Designing a nanobody against the endoribonuclease YbeY

The target was YbeY, a bacterial endoribonuclease, here from a candidate phylum. The site spanned a helix, the face of the neighbouring strands and nearby loops.

Target sequence: MKVNIFNQSDYASVDKKRINSLIRKVVKGEGFQLANLNIVITDNNYLKKLNKMFFKKNRPTNVISFNMDEVCEIYVSRDKVKDTKDLYYYIIHGLLHIIGYDHRNKEEVKIMENKCLKYLEYIK

Starting nanobody: QVQLQESGGGLVQAGGSLRLSCAASGTIQIINTMGWYRQAPGKEREFVAAILYSGITKYADSVKGRFTISRDNAKNTVYLQMNSLKPEDTAVYYCAVLELGRRSGGVKEYWGQGTQVTVSS

Folding the sequences together gives this model.
């Protein structure tokens, strides 16, 4: 599995080694196979444009995931990230979407949130 | 600042093909999104196709299976291969580039001047 991390924000550097370790733990824990993953750290305005362009949705979001063929991409906004924990939460959230989790109803929301919090504890 | 130059438009008979190109020059960030929009006379500009830096694509339903977007990241160039053209595809086609601004996290949008595509019946 190849993981590329692009920090396009003006914020402080990110711990790419720890993000890579987190991704590998989630993928292994879920029994998922993933060849190539790109993580793009960006801002809310860029995500809003992508969300409108690709999904025709006008909703605020801190994370967008793309799962296409041999490449997956997660775009995460740093605009509302107060600390590194929030960044890791959104990366896990985006990765769980790629794996196949969703939040279309209350049961799915609870499962998704519980898994996000569980994996987040592994980094502390 | 980024400048966009479209080429490849023209007149073609229905069922024919055209290949549009758009070269981006100037200072452009590595991560950017490129796309094509079109505007027919008397209509609003509409989305045609977009491509992420990674090569992930999105198409309007009206062009799926007929149009293919691609990019050459080394040349900062995006292409639109248009096959099985219909009179409904007649429009001015605009190249667009979306990138993240370096300060304040703003978004920069760049638009080409457009290239005319005319499909005769």
């Amino acid at each position: 599995m190849k993981v590329n991390i692009f920090n396009q924000s003006d914020y402080a550097s990110v711990d790419k080694k720890r993000i890579n370790s987190l991704i590998r733990k989630v993928v292994k824990g879920e029994g998922f196979q993933l060849a190539n993953l790109n993580i793009v750290i960006t801002d809310n305005n860029y995500l809003k444009k992508l969300n409108k362009m690709f999904f025709k949705k006008n909703r605020p979001t801190n994370v967008i995931s793309f799962n296409m063929d041999e490449v997956c991409e997660i775009y995460v906004s740093r605009d509302k990230v107060k600390d590194t924990k929030d960044l890791y939460y959104y990366i896990i959230h985006g990765l769980l979407h790629i794996i196949g989790y969703d939040h279309r109803n209350k049961e799915e929301v609870k499962i998704m949130e519980n898994k996000c919090l569980k994996y987040l504890e592994y980094i502390k | 600042q980024v400048q966009l130059q479209e080429s490849g438009g023209g007149l073609v008979q229905a069922g024919g093909s055209l290949r549009l190109s758009c070269a981006a020059s100037g200072t452009i960030q590595i991560i950017n999104t490129m796309g094509w929009y079109r505007q027919a006379p008397g209509k609003e500009r509409e989305f045609v196709a977009a491509i992420l830096y990674s090569g992930i694509t999105k198409y309007a339903d009206s062009v799926k299976g007929r149009f293919t977007i691609s990019r050459d990241n080394a040349k900062n160039t995006v292409y639109l291969q248009m096959n099985s053209l219909k009179p409904e595809d007649t429009a001015v086609y605009y190249c667009a580039v979306l990138e993240l601004g370096r300060r304040s996290g703003g978004v920069k949008e760049y638009w080409g001047q457009g290239t005319q595509v005319t499909v005769s019946s």

Numbering runs sequentially along each chain rather than following an antibody scheme. All structures and outcomes here were computed, and none was measured. Each mutant was built on the best design so far, called the working design, and compared with it.

1. L100Y+G106H changed CDR3, where Leu100 lay against the target's Gln8, Thr42 and Asp43, and Gly106 grazed Asp43 and Asn45. The pair was predicted to be tolerated, but offered no gain and was not kept. The mutant could not be placed reliably, so its contacts remained unknown.

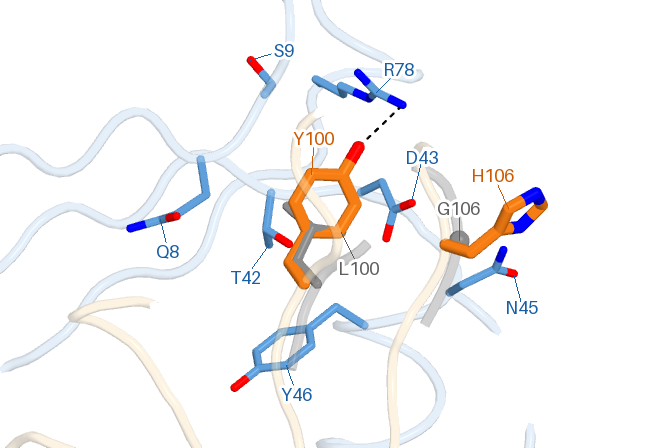
L100Y+G106H near target Gln8, Thr42, Asp43 and Asn45, with old side chains gray, new ones orange and target residues blue. Throughout, dashed lines are the polar contacts of just the one model drawn; some don't hold up in repeat predictions, and the text doesn't count them.

2. T33R+S54E altered two hydrogen-bonding residues. Thr33 in CDR1 bonded to the target's Tyr46 and touched Leu50, while Ser54 in CDR2 bonded to Glu73. The mutant scored below the working design, with an uncertain binding mode. A carboxylate facing Glu73 might have been repelled, or arginine might have crowded the helix.

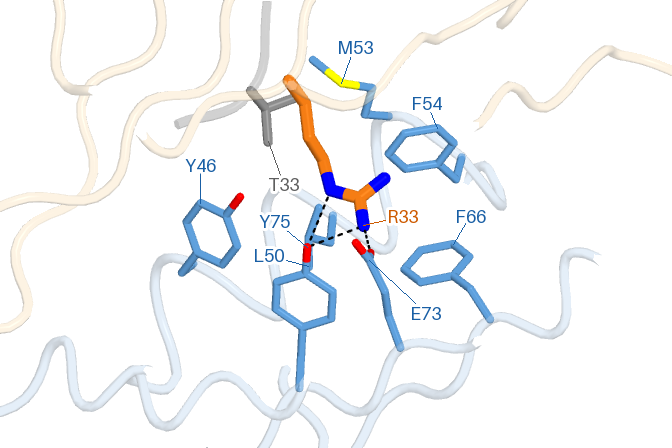
T33R near target Tyr46, Leu50 and Phe54.

3. T33R+S54D replaced the same partners of the target's Tyr46 and Glu73, this time with a shorter acid at position 54. It was predicted to be damaging, and again no dependable model of the complex emerged. Since both mutants carried Arg33, the acid and the arginine could not be judged separately.

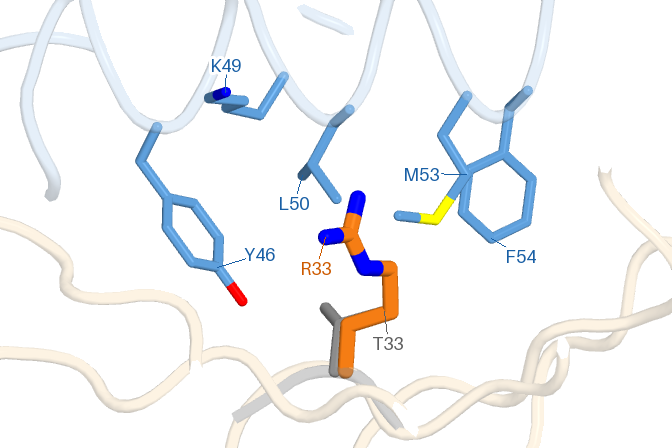
T33R laid onto the earlier design's pose, beside target Tyr46, Leu50 and Met53.

4. A50E+L52F enlarged two CDR2 residues: Ala50, which touched the target's Met53, and Leu52, which rested on Phe54 and Phe66. This mutant scored below the working design and could not be positioned with confidence. Burying a charge or adding bulk in this hydrophobic patch could each explain the loss.

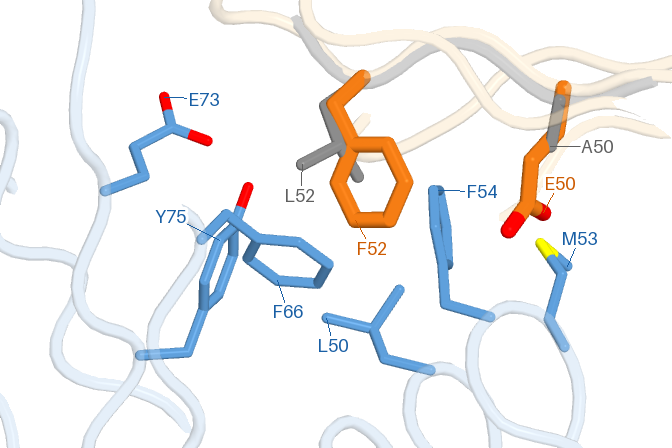
A50E+L52F laid onto the earlier design's pose, near target Met53, Phe54 and Phe66.

5. Q29F put an aromatic ring in CDR1, where Gln29 only brushed the target's Gln8. The swap scored level with the working design and was set aside. Phe29 did settle against Gln8, but covering a polar residue at the rim apparently added little.

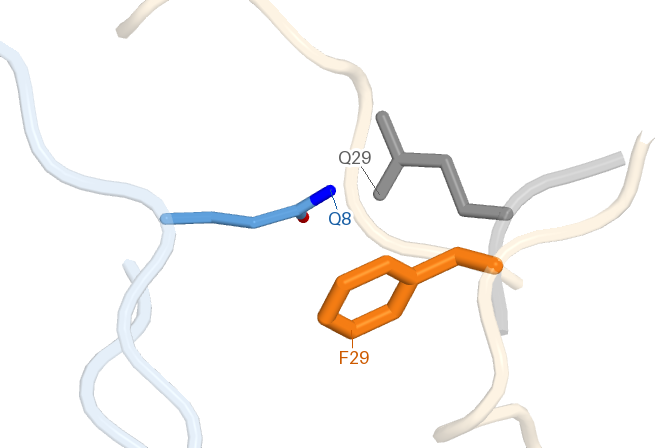
Q29F beside target Gln8.

6. Y53G+V107A trimmed CDR2's Tyr53, which had no consistent target contact, and CDR3's Val107, which lay against the target's Asn45, Tyr46 and Lys49. The pair was predicted to be tolerated, and the starting design stayed in place. The binding mode was unresolved, but the result hinted that valine's bulk was dispensable.

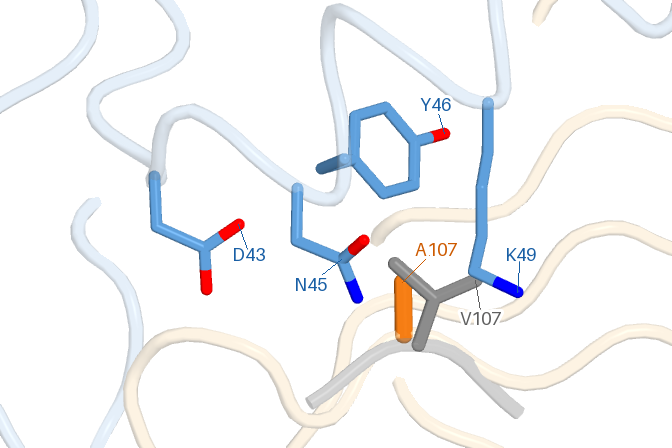
V107A near target Asp43, Asn45, Tyr46 and Lys49.

7. V107S offered a hydroxyl in place of the valine contacting the target's Asn45, Tyr46 and Lys49. It scored far above the starting design and became the working design. Ser107 hydrogen-bonded to Asp43 and Asn45 through both side chain and backbone, bonded to the Tyr46 backbone, and still nestled against Tyr46. Nearby, the binder's Gly101 gained a backbone bond to Gln8 and Leu100 traded Asp43 for Val40, while Ile31 lost Gln8. The start of a helix exposes backbone NH groups, and a small hydroxyl probably satisfied this polar corner as neither valine nor alanine could.

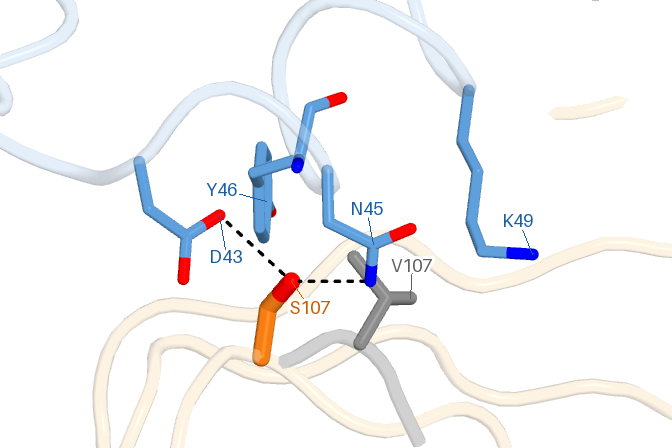
V107S beside target Asp43, Asn45, Tyr46 and Lys49.

8. S54T added a methyl group to the serine that touched the target's Val71 and hydrogen-bonded to Glu73. The swap was predicted to be damaging. Thr54 still touched Glu73, but lost the bond and the Val71 contact. The binder's Ile56 reached target Phe54, yet backbone bonds from Thr33 to Tyr46 and Ser107 to Asn45 disappeared. Branching may have misdirected the hydroxyl and shifted the nanobody.

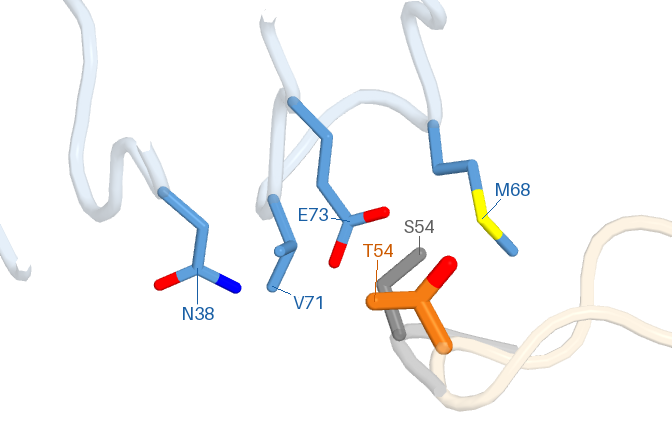
S54T near target Val71 and Glu73.

9. L52H+S107A changed the leucine lying against the target's Phe54, Phe66 and Tyr75, and the serine bonded to Asp43, Asn45 and Tyr46. The mutant scored far below the working design and had no trustworthy placement. Losing the hydroxyl probably undid the earlier gain, and a polar ring may have suited the aromatic patch poorly, though their shares were unknown.

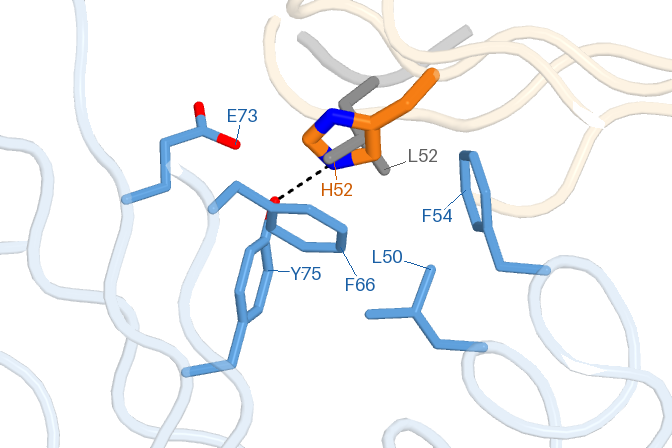
L52H near target Phe54, Phe66 and Tyr75.

10. A50M lengthened the alanine that now sat against the target's Phe54. It was predicted to be severely damaging, and the complex could not be modelled reliably. Methionine is hydrophobic, so size was the likelier problem, which also fitted the loss with the earlier mutant carrying Glu50.

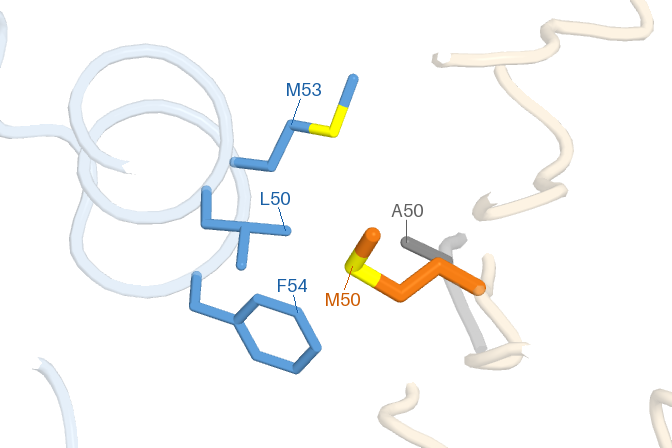
A50M near target Leu50, Met53 and Phe54.

11. I31M exchanged a CDR1 isoleucine, seated on the target's Phe6 and Val40, for a flexible, unbranched side chain. The swap was predicted to be tolerated and was not carried forward. Met31 kept Phe6 but lost Val40, and made a backbone bond to Tyr46 as the binder's Thr33 lost its own. The changes seemed to cancel.

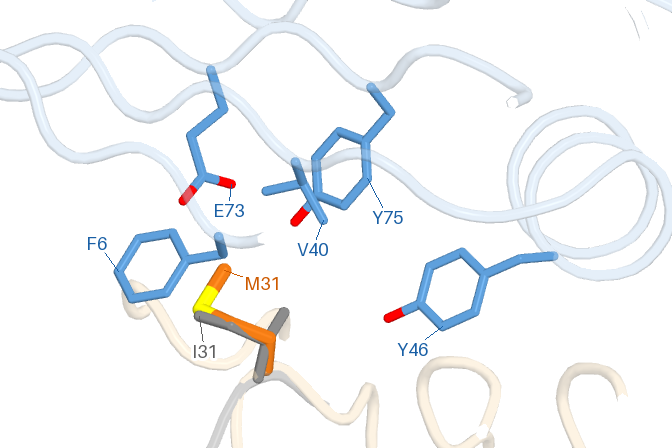
I31M near target Phe6, Val40 and Tyr46.

12. G101P replaced the CDR3 glycine whose backbone hydrogen-bonded to the target's Gln8. Predicted to be advantageous, it joined V107S in the working design. Pro101 gave up that bond but fitted against Tyr11, Thr42 and Asp43. Its ring supplied contact surface that glycine lacked and may also have stiffened the loop.

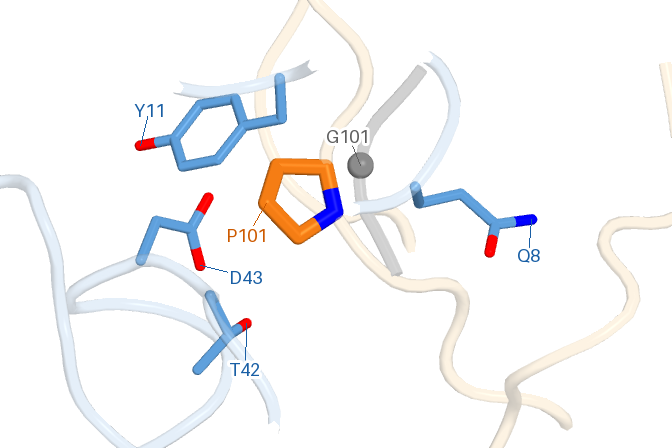
G101P among target Gln8, Tyr11, Thr42 and Asp43.

13. S54G+I56G removed two CDR2 side chains: the serine bonded to the target's Glu73, and the isoleucine spanning Phe66, Met68, Val71 and Glu73. The mutant scored below the working design. Gly54 bonded to Glu73 through its backbone, but Gly56 only skimmed Met68. The binder's Leu52 also lost Tyr75, Pro101 lost Tyr11, and Ser107 lost its backbone bond to Asn45. Reduced hydrophobic cover and a looser loop were plausible causes.

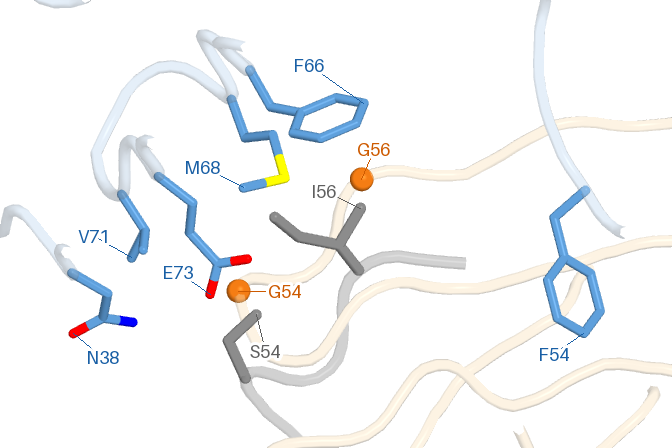
S54G+I56G near target Phe66, Met68, Val71 and Glu73.

14. I56Y+E109M changed that same isoleucine, over the target's Phe66, Met68, Val71 and Glu73, together with CDR3's Glu109, which formed a salt bridge with Lys49. The pair scored above the working design, and both swaps were kept. Tyr56 lay against target Phe54, Phe66 and Met68, while Met109 gave up the salt bridge and contacted Lys49 and Met53. The binder's Arg103 also reached Asp10, and Thr33 lost Met53. Broader hydrophobic packing probably helped, but neither swap was tested alone.

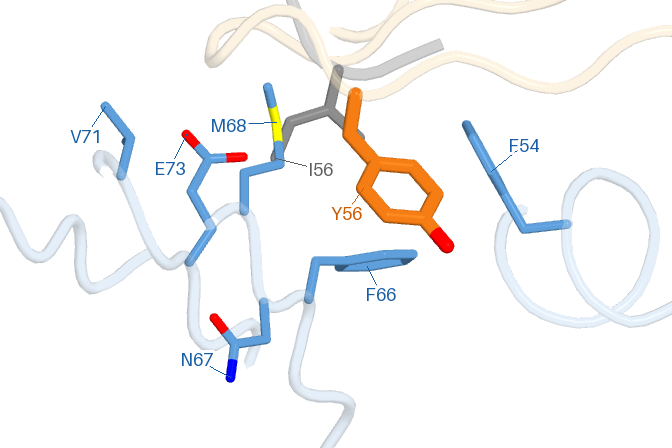
I56Y near target Phe54, Phe66 and Met68.

15. L52K put a charged side chain in place of the leucine resting on the target's Phe54, Phe66 and Tyr75. It scored far below the working design, leaving the binding mode unclear. Burying a charge among those rings was probably costly. Together with the mutants carrying Phe52 and His52, this suggested a preference for a medium-sized aliphatic residue.

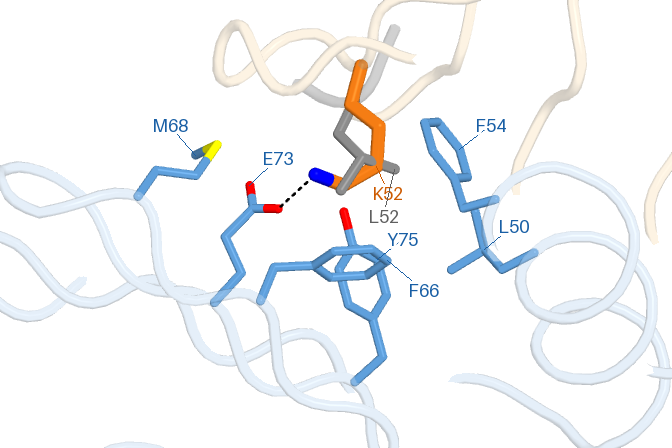
L52K near target Phe54, Phe66 and Tyr75.

16. N32R lengthened a CDR1 residue that made only glancing contact with the target's Tyr46. The swap was predicted to be tolerated, and the working design stood. Arg32 remained just as peripheral. Elsewhere, the binder's Ile30 gained Phe6, Thr33 regained Met53, Leu100 traded Val40 and Tyr46 for Asp43, and Pro101 lost Thr42, with no evident net benefit.

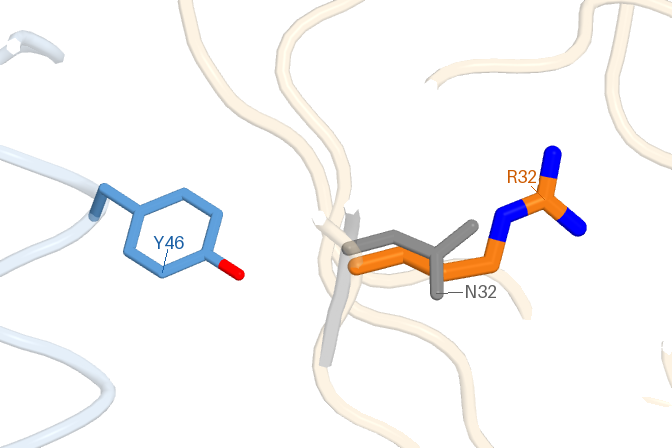
N32R beside target Tyr46.

The best design overall carried I56Y+G101P+V107S+E109M. It scored far above the start, and its interface was predicted with confidence.

Final nanobody: QVQLQESGGGLVQAGGSLRLSCAASGTIQIINTMGWYRQAPGKEREFVAAILYSGYTKYADSVKGRFTISRDNAKNTVYLQMNSLKPEDTAVYYCAVLELPRRSGGSKMYWGQGTQVTVSS

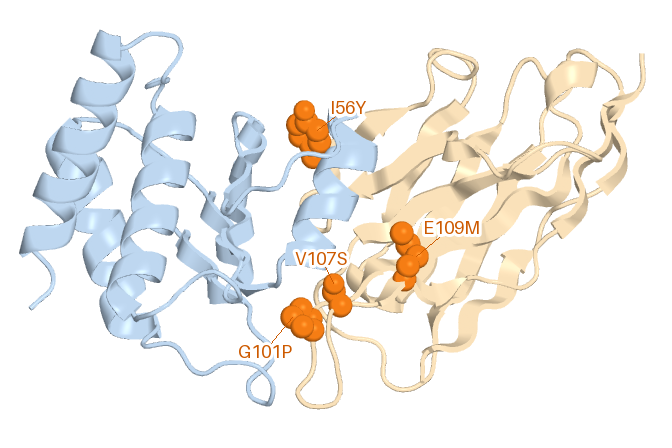
The whole final complex, with the target pale blue, the binder pale orange and side chains differing from the start as orange spheres.

For this target, the predictions favored a small hydroxyl at binder position 107, bonded to the target's Asp43, Asn45 and Tyr46 at the start of the helix. They also favored proline at 101, against Tyr11, Thr42 and Asp43. Around the target's Met53, Phe54, Phe66, Met68 and Tyr75, they called for hydrophobic residues of fitting size: a small Ala50, an aliphatic Leu52 and, supported only as a pair, Tyr56 and Met109. The binder's Ser54 supplied an unbranched hydroxyl for Glu73, and Thr33 bonded to Tyr46, although it was never varied alone. Binder positions 29, 31 and 32 accepted the swaps tried without gain.

The predictions argued most clearly against bulk at binder position 50, lysine at 52 and threonine at 54. On the weaker evidence of paired swaps, they also discouraged losing the hydroxyl at 107, combining Arg33 with an acid at 54, and stripping both 54 and 56 to glycine.